Fitting a minibinder to a cyanobacterial nucleotidyltransferase

A phenylalanine sits in the middle of our site, on a helical face of a nucleotidyltransferase from Cyanophyceae, with aliphatic and charged side chains around it. Against this face we place an 88-residue minibinder. Nobody has measured binding here; every structure and outcome comes from a predictive model.

Here is the target: MSSRSWQLRVQDILERIDAISELVIEVSFEDVQNNISLTKAILFDLLVIGEASANIDELIRQKYPEIPWRDIISMRNLVIHEYFRVSLEILWDTVKNDLPTLKQQLQNLLEKESQSSQ

And here is the starting binder: DEDEEDVEEFEEKLRELIDLIERYFRRLAAGKDDEETKRLKREIRQKMRELKKMIEEIKDPEVKERFQSRWGLFFKVAKIFFGDEEFQ

The predicted pose of the binder on its target:
């Protein structure tokens, strides 16, 4: 039964990555710099990703060490404690370059766990 | 088991809260600060209160503490991002 809980967390993460991708489709870095509400929407989704990752069983996280769990989980603290100190360049790089890789890594995790659970 | 049912209900309500907050920010990002956006903010506040009450009824202290930490995260987000001084 614990596997169902972590699977829901992984699905939550994938949904938030897709939400960010949709939010920034046809959006430039200049658009993010000029729209604080858009920045808040992205930061909130990143915070949700970090929170969901923290609630995935440690055994699962240890099984997939290629996924940078510590960095993902720490995004919660970035949003809460350093909102006005967030580098928009780092935020943008995360969205454009890191999230697509994370999505593929999590999809692979779900596929492999589905095969071994059967 | 009552704790398993409480856990599932809390998780569902938390997901609903997250969806409400995300919709609120998306409307603001689109420049829509209207009555619908104000309604979402009120609904978020109400959902936060509902979750807090659910946590108070959890009997397992480790589950209760974990849910208090998760709820507190989103409460802090609401205070930081909404600028609502009366947001509890």
């Amino acid at each position: 039964m614990s596997s169902r809980s972590w699977q829901l967390r992984v699905q939550d993460i994938l949904e938030r990555i897709d939400a960010i991708s949709e939010l920034v489709i046809e959006v430039s870095f200049e658009d993010v710099q000029n729209n604080i509400s858009l920045t808040k929407a992205i930061l909130f989704d990143l915070l949700v990703i970090g929170e969901a990752s923290a609630n995935i069983d440690e055994l699962i996280r240890q099984k997939y060490p290629e996924i940078p769990w510590r960095d993902i989980i720490s995004m919660r603290n970035l949003v809460i404690h350093e909102y006005f100190r967030v580098s928009l360049e780092i935020l943008w790089d995360t969205v454009k370059n890191d999230l697509p890789t994370l999505k593929q890594q999590l999809q692979n995790l779900l596929e492999k766990e589905s095969q071994s659970s059967q | 088991d009552e704790d398993e049912e409480d856990v599932e209900e809390f998780e569902e309500k938390l997901r609903e809260l997250i969806d409400l907050i995300e919709r609120y920010f998306r409307r603001l990002a689109a420049g829509k600060d209207d009555e619908e956006t104000k309604r979402l903010k009120r609904e978020i506040r109400q959902k936060m209160r509902e979750l807090k009450k659910m946590i108070e009824e959890i009997k397992d202290p480790e589950v209760k503490e974990r849910f208090q930490s998760r709820w507190g995260l989103f409460f802090k987000v609401a205070k930081i991002f909404f600028g609502d001084e009366e947001f509890q």

The binder meets that phenylalanine, Phe44, with helices 1 and 3. Each variant is made from the running best, initially this design, and compared with it.

If we introduce R26Q/F74L, what we see is much looser predicted binding. Beforehand, binder Arg26 in helix 1 hydrogen-bonds to the backbone of target Ala19 and touches Leu23, while binder Phe74 in helix 3 lies against target Phe44 and Leu47. Afterward the model cannot place the binder reliably, and we cannot separate the two effects.

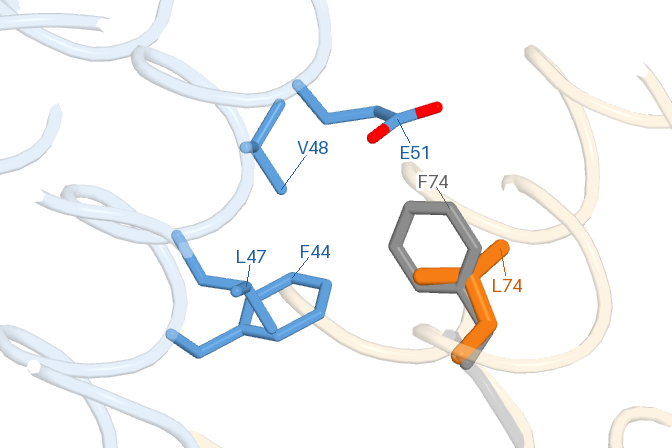
F74L, with the old side chain gray, the new one orange, and target Phe44, Leu47, Val48 and Glu51 blue. Throughout, dashed lines are the polar contacts of just the one model drawn; only those that persist from model to model count as bonds in the text.

The model says L28V weakens the interface. Leucine and valine at this helix 1 position both just graze target Ser37, so the contacts do not explain the loss.

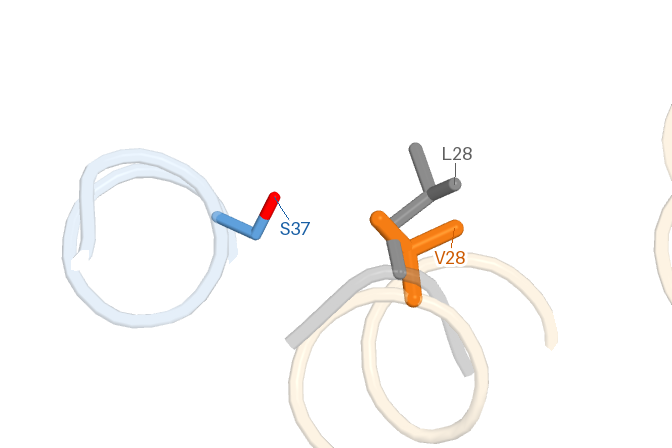
L28V beside target Ser37.

R15I appears highly detrimental to predicted binding. Binder Arg15, in helix 1, forms a salt bridge with target Asp12. Isoleucine has no charge to offer, which is probably why no dependable complex emerges.

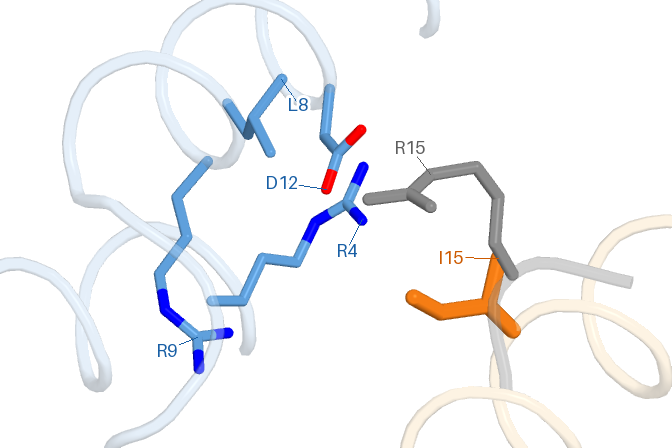
R15I with target Arg4, Leu8, Arg9 and Asp12.

L28R/F81Y, compared with the running best, is predicted to reduce affinity sharply. Binder Leu28 is peripheral, but Phe81 in helix 3 rests against target Lys40 and Tyr83, its backbone hydrogen-bonding to that lysine. The variant's placement is uncertain, and the added charge, the added hydroxyl or both could be responsible.

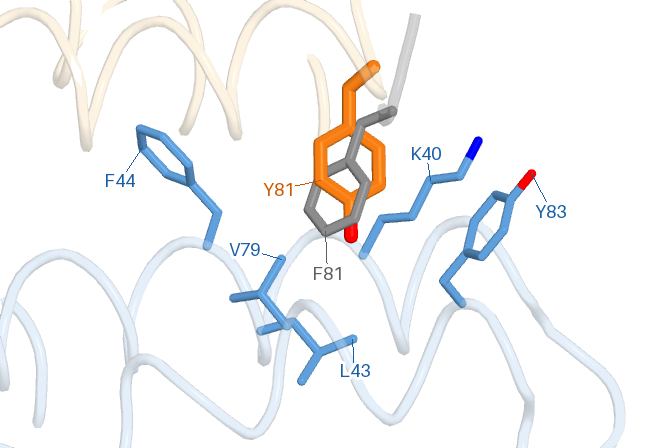
F81Y among target Lys40, Phe44, Val79 and Tyr83.

If we introduce I21M, we see much tighter predicted binding. Both side chains reach from helix 1 to target Phe44, but flexible methionine may fit the ring better than branched isoleucine. Binder Arg26 also gains a salt bridge to target Asp45. This becomes the running best.

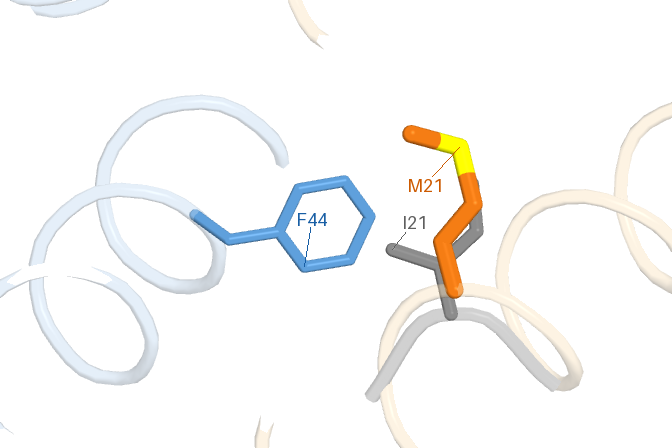
I21M against target Phe44.

According to the model, I18V weakens the interface. Valine keeps this helix 1 position in touch with target Phe44 and Val48, though with one carbon fewer it may fill the space less well. Binder Arg15 also loses contact with target Arg4. We keep isoleucine.

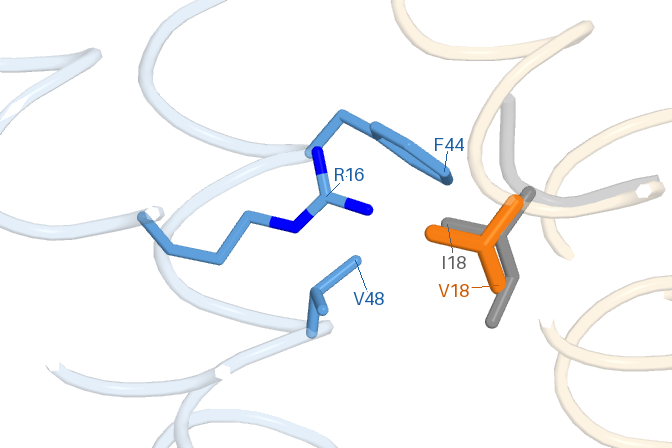
I18V with target Arg16, Phe44 and Val48.

E22G appears inconsequential for predicted binding. Binder Glu22, in helix 1, touches target Phe44 and pairs with Arg16, but also sits near the negative Asp45. Glycine only brushes Phe44, so perhaps attraction and repulsion disappear together. Elsewhere, binder Phe74 reaches target Val48, and binder Arg15 leaves target Arg4. The running best stands.

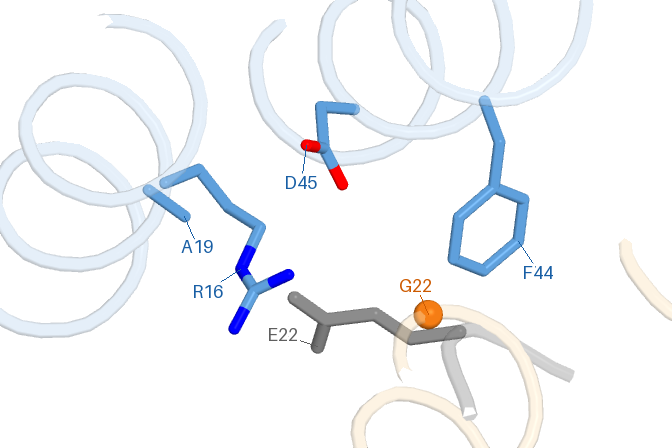
E22G near target Arg16, Phe44 and Asp45.

R70H, set against the running best, is predicted to reduce affinity greatly. Binder Arg70, in helix 3, forms a salt bridge with target Glu51 and leans on Asn55, despite the nearby positive Arg9. Histidine still touches and hydrogen-bonds to Glu51, but it is shorter and mostly neutral, which suggests that charge and reach matter here.

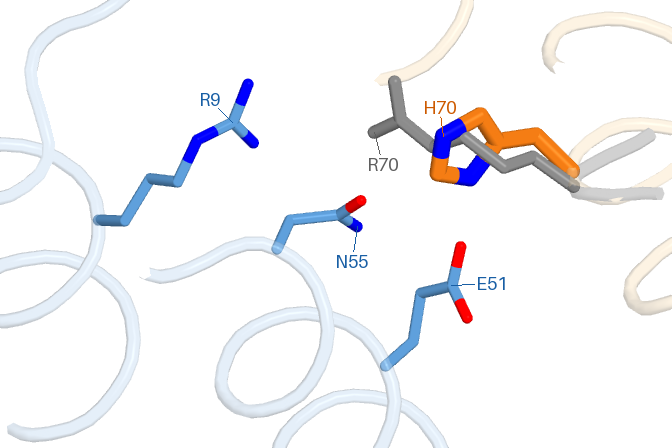
R70H with target Arg9, Glu51 and Asn55.

If we introduce L73P, the modelled binding is far looser. Binder Leu73 nestles against target Leu47, Glu51 and Arg76, whereas the proline variant finds no convincing position. Proline lacks the amide hydrogen a helix needs, so it probably distorts helix 3 besides removing those contacts.

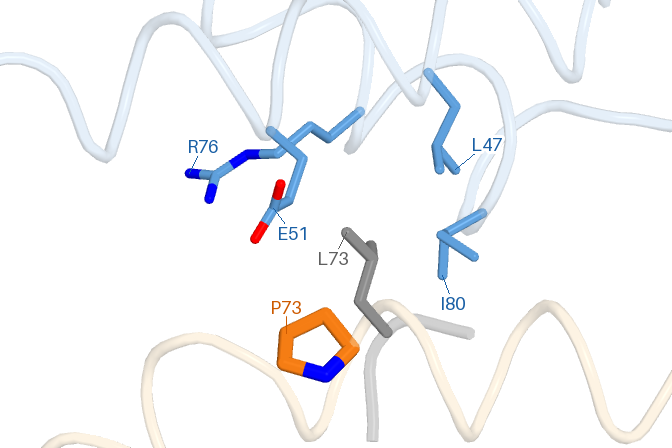
L73P laid onto the earlier design's pose, with target Leu47, Glu51, Arg76 and Ile80.

The model says E43K/V77A strengthens the interface. Binder position 43, in helix 2, makes no lasting target contact with either charge. In helix 3, Val77 touches target Phe44 and Leu47, while alanine just skims Leu47, and binder Phe81 now reaches Phe44. The smaller residue may make room for that ring, but neither substitution is tested alone. We carry both forward.

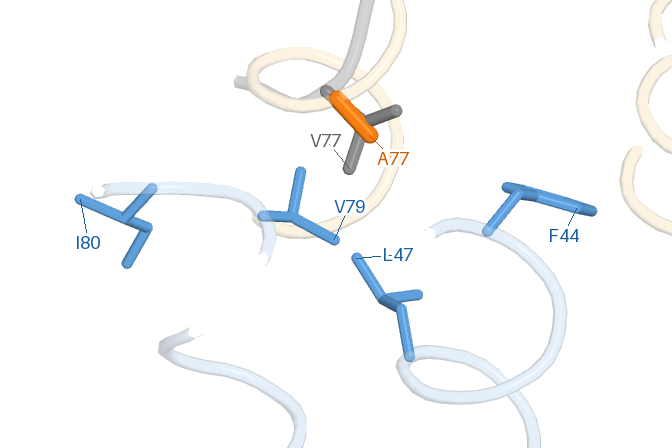
V77A with target Phe44, Leu47, Val79 and Ile80.

E22L appears beneficial to predicted binding. Leucine gives up the salt bridge to target Arg16, escapes the repulsion from Asp45, and lies against Arg16 and Phe44. Since glycine also removes the charge without a gain, the added nonpolar surface is the likelier explanation. Nearby, binder Ile18 loses target Phe44, and binder Arg26 loses its hydrogen bond to target Ala19 and approaches Arg16. Leu22 joins the running best.

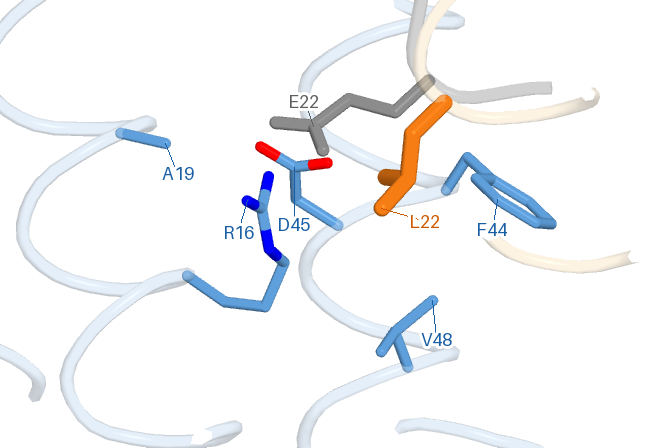
E22L among target Arg16, Phe44 and Asp45.

I80E, compared with the running best, is predicted to cut affinity severely. The binder's Ile80, in helix 3, sits against the target's own Ile80 and Tyr83. With glutamate the docking becomes unreliable, plausibly because burying a charge against that patch is costly.

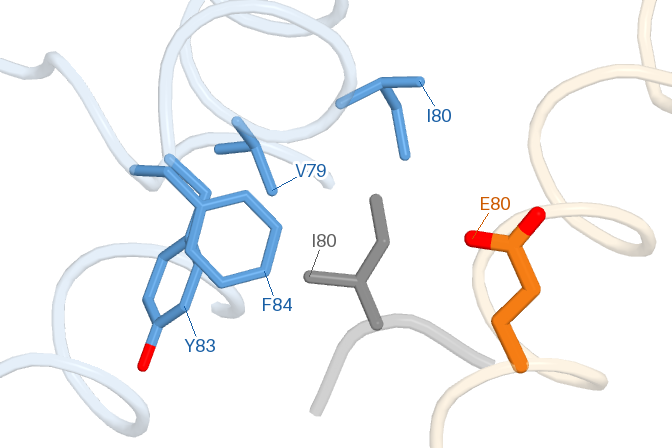
Binder I80E overlaid on the earlier pose, with target Val79, Ile80, Tyr83 and Phe84.

If we introduce I18A, we see far looser predicted binding. Binder Ile18 now rests on target Val48, and with alanine the model settles on no trustworthy arrangement. Together with the valine result, this suggests the position needs its hydrophobic bulk.

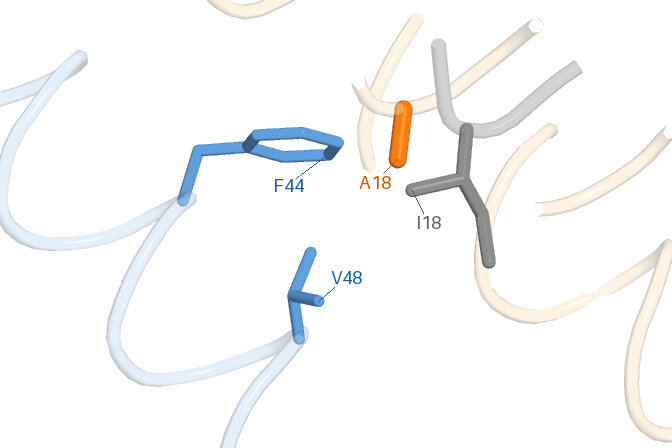
I18A beside target Phe44 and Val48.

The model says D60N leaves the interface about as strong as before. This binder loop position has no steady partner on the target either way. Binder Val7 and Glu8 pick up target Ser2 and Ser3, while binder Arg70 no longer leans on target Asn55. We retain Asp60.

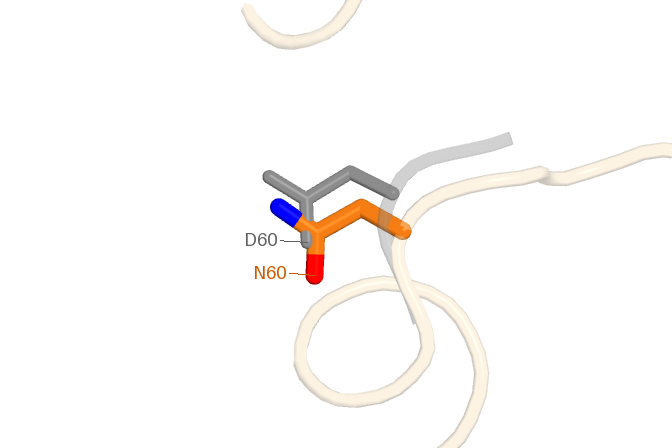
D60N, with no target residue close enough to draw.

R70Y/F81I appears very damaging to predicted binding. In the running best, Arg70 bonds to target Glu51 and Asn55, and Phe81 fits among target Lys40, Phe44, Val79 and Tyr83. The variant cannot be placed with confidence. Losing either the charge or the ring could account for that.

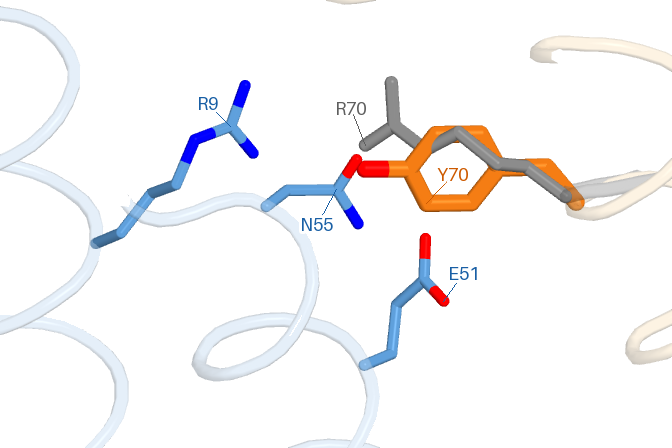
R70Y superimposed on the earlier pose, with target Arg9, Glu51 and Asn55.

R26Q, relative to the running best, is predicted to reduce affinity steeply. Binder Arg26 pairs with target Asp45 and touches Leu23, while glutamine merely grazes target Arg16. The salt bridge from binder Glu11 to target Arg9 goes too, and binder Arg70 loses packing with target Asn55. A long, positive side chain seems to anchor this end of helix 1. R26Q might therefore explain the earlier R26Q/F74L result, leaving the effect of F74L unknown.

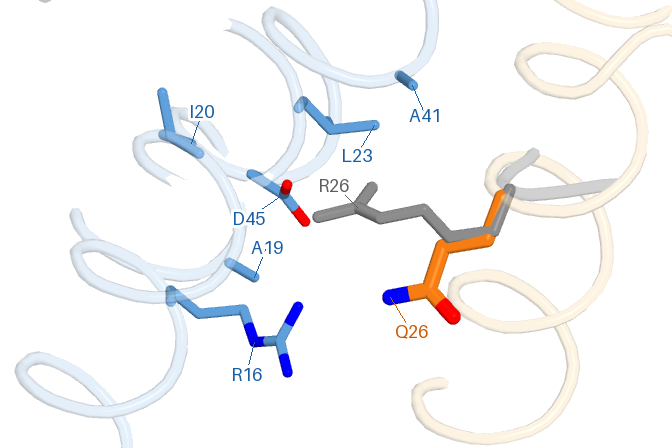
R26Q with target Arg16, Ala19, Leu23 and Asp45.

If we introduce F74N/K76D, the computed binding is much looser. Binder Phe74 covers target Phe44, Leu47 and Glu51, and binder Lys76, also in helix 3, lies along target Ile80. The variant yields no credible complex. Short polar side chains probably suit this largely greasy surface poorly, though we cannot divide the blame.

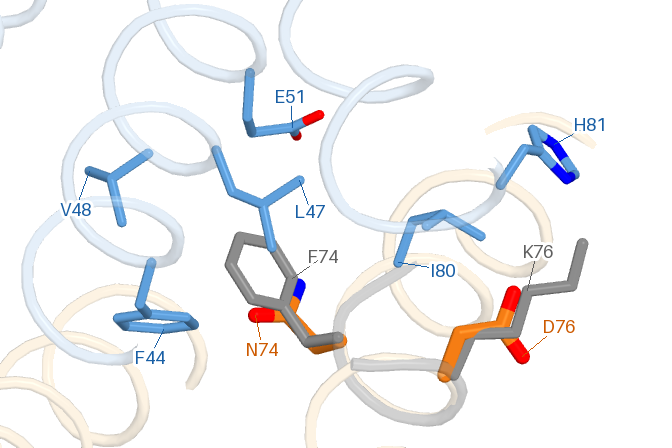
F74N/K76D laid onto the earlier pose, with target Phe44, Leu47, Glu51 and Ile80.

The best design overall carries I21M/E22L/E43K/V77A. It is predicted to bind far better than the starting design, and the model is confident of its interface.

Here is its sequence: DEDEEDVEEFEEKLRELIDLMLRYFRRLAAGKDDEETKRLKRKIRQKMRELKKMIEEIKDPEVKERFQSRWGLFFKAAKIFFGDEEFQ

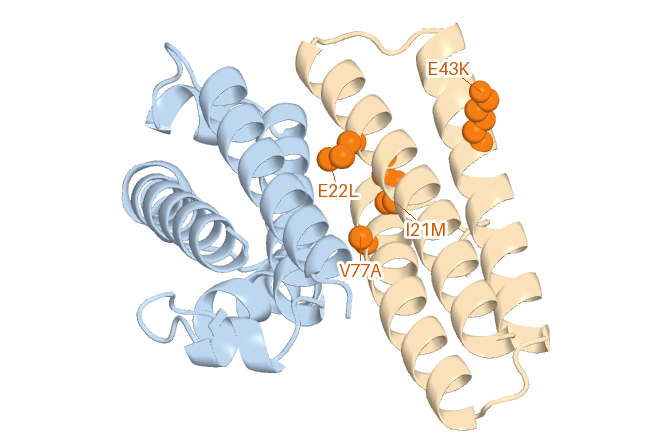
The final complex, with the target pale blue, the binder pale orange, and side chains that differ from the start as orange spheres.

So what does this target want? The predictions favor a close hydrophobic fit around its Phe44, Leu47 and Val48. Binder helix 1 supplies a full-sized Ile18, a flexible Met21 and a nonpolar Leu22, beside the untested Phe25. Helix 3 adds Leu73, Phe74, Ile80 and Phe81, extending the cover to target Ile80 and Tyr83. A small residue at binder position 77 is favored, at least together with Lys43.

Around that core, the predictions favor binder arginines at 15, 26 and 70, facing target Asp12, Asp45 and Glu51 respectively. They argue against neutralizing those arginines, shrinking position 18, placing valine at 28, putting proline into the contact stretch of helix 3, or bringing short polar and acidic side chains onto the hydrophobic patch.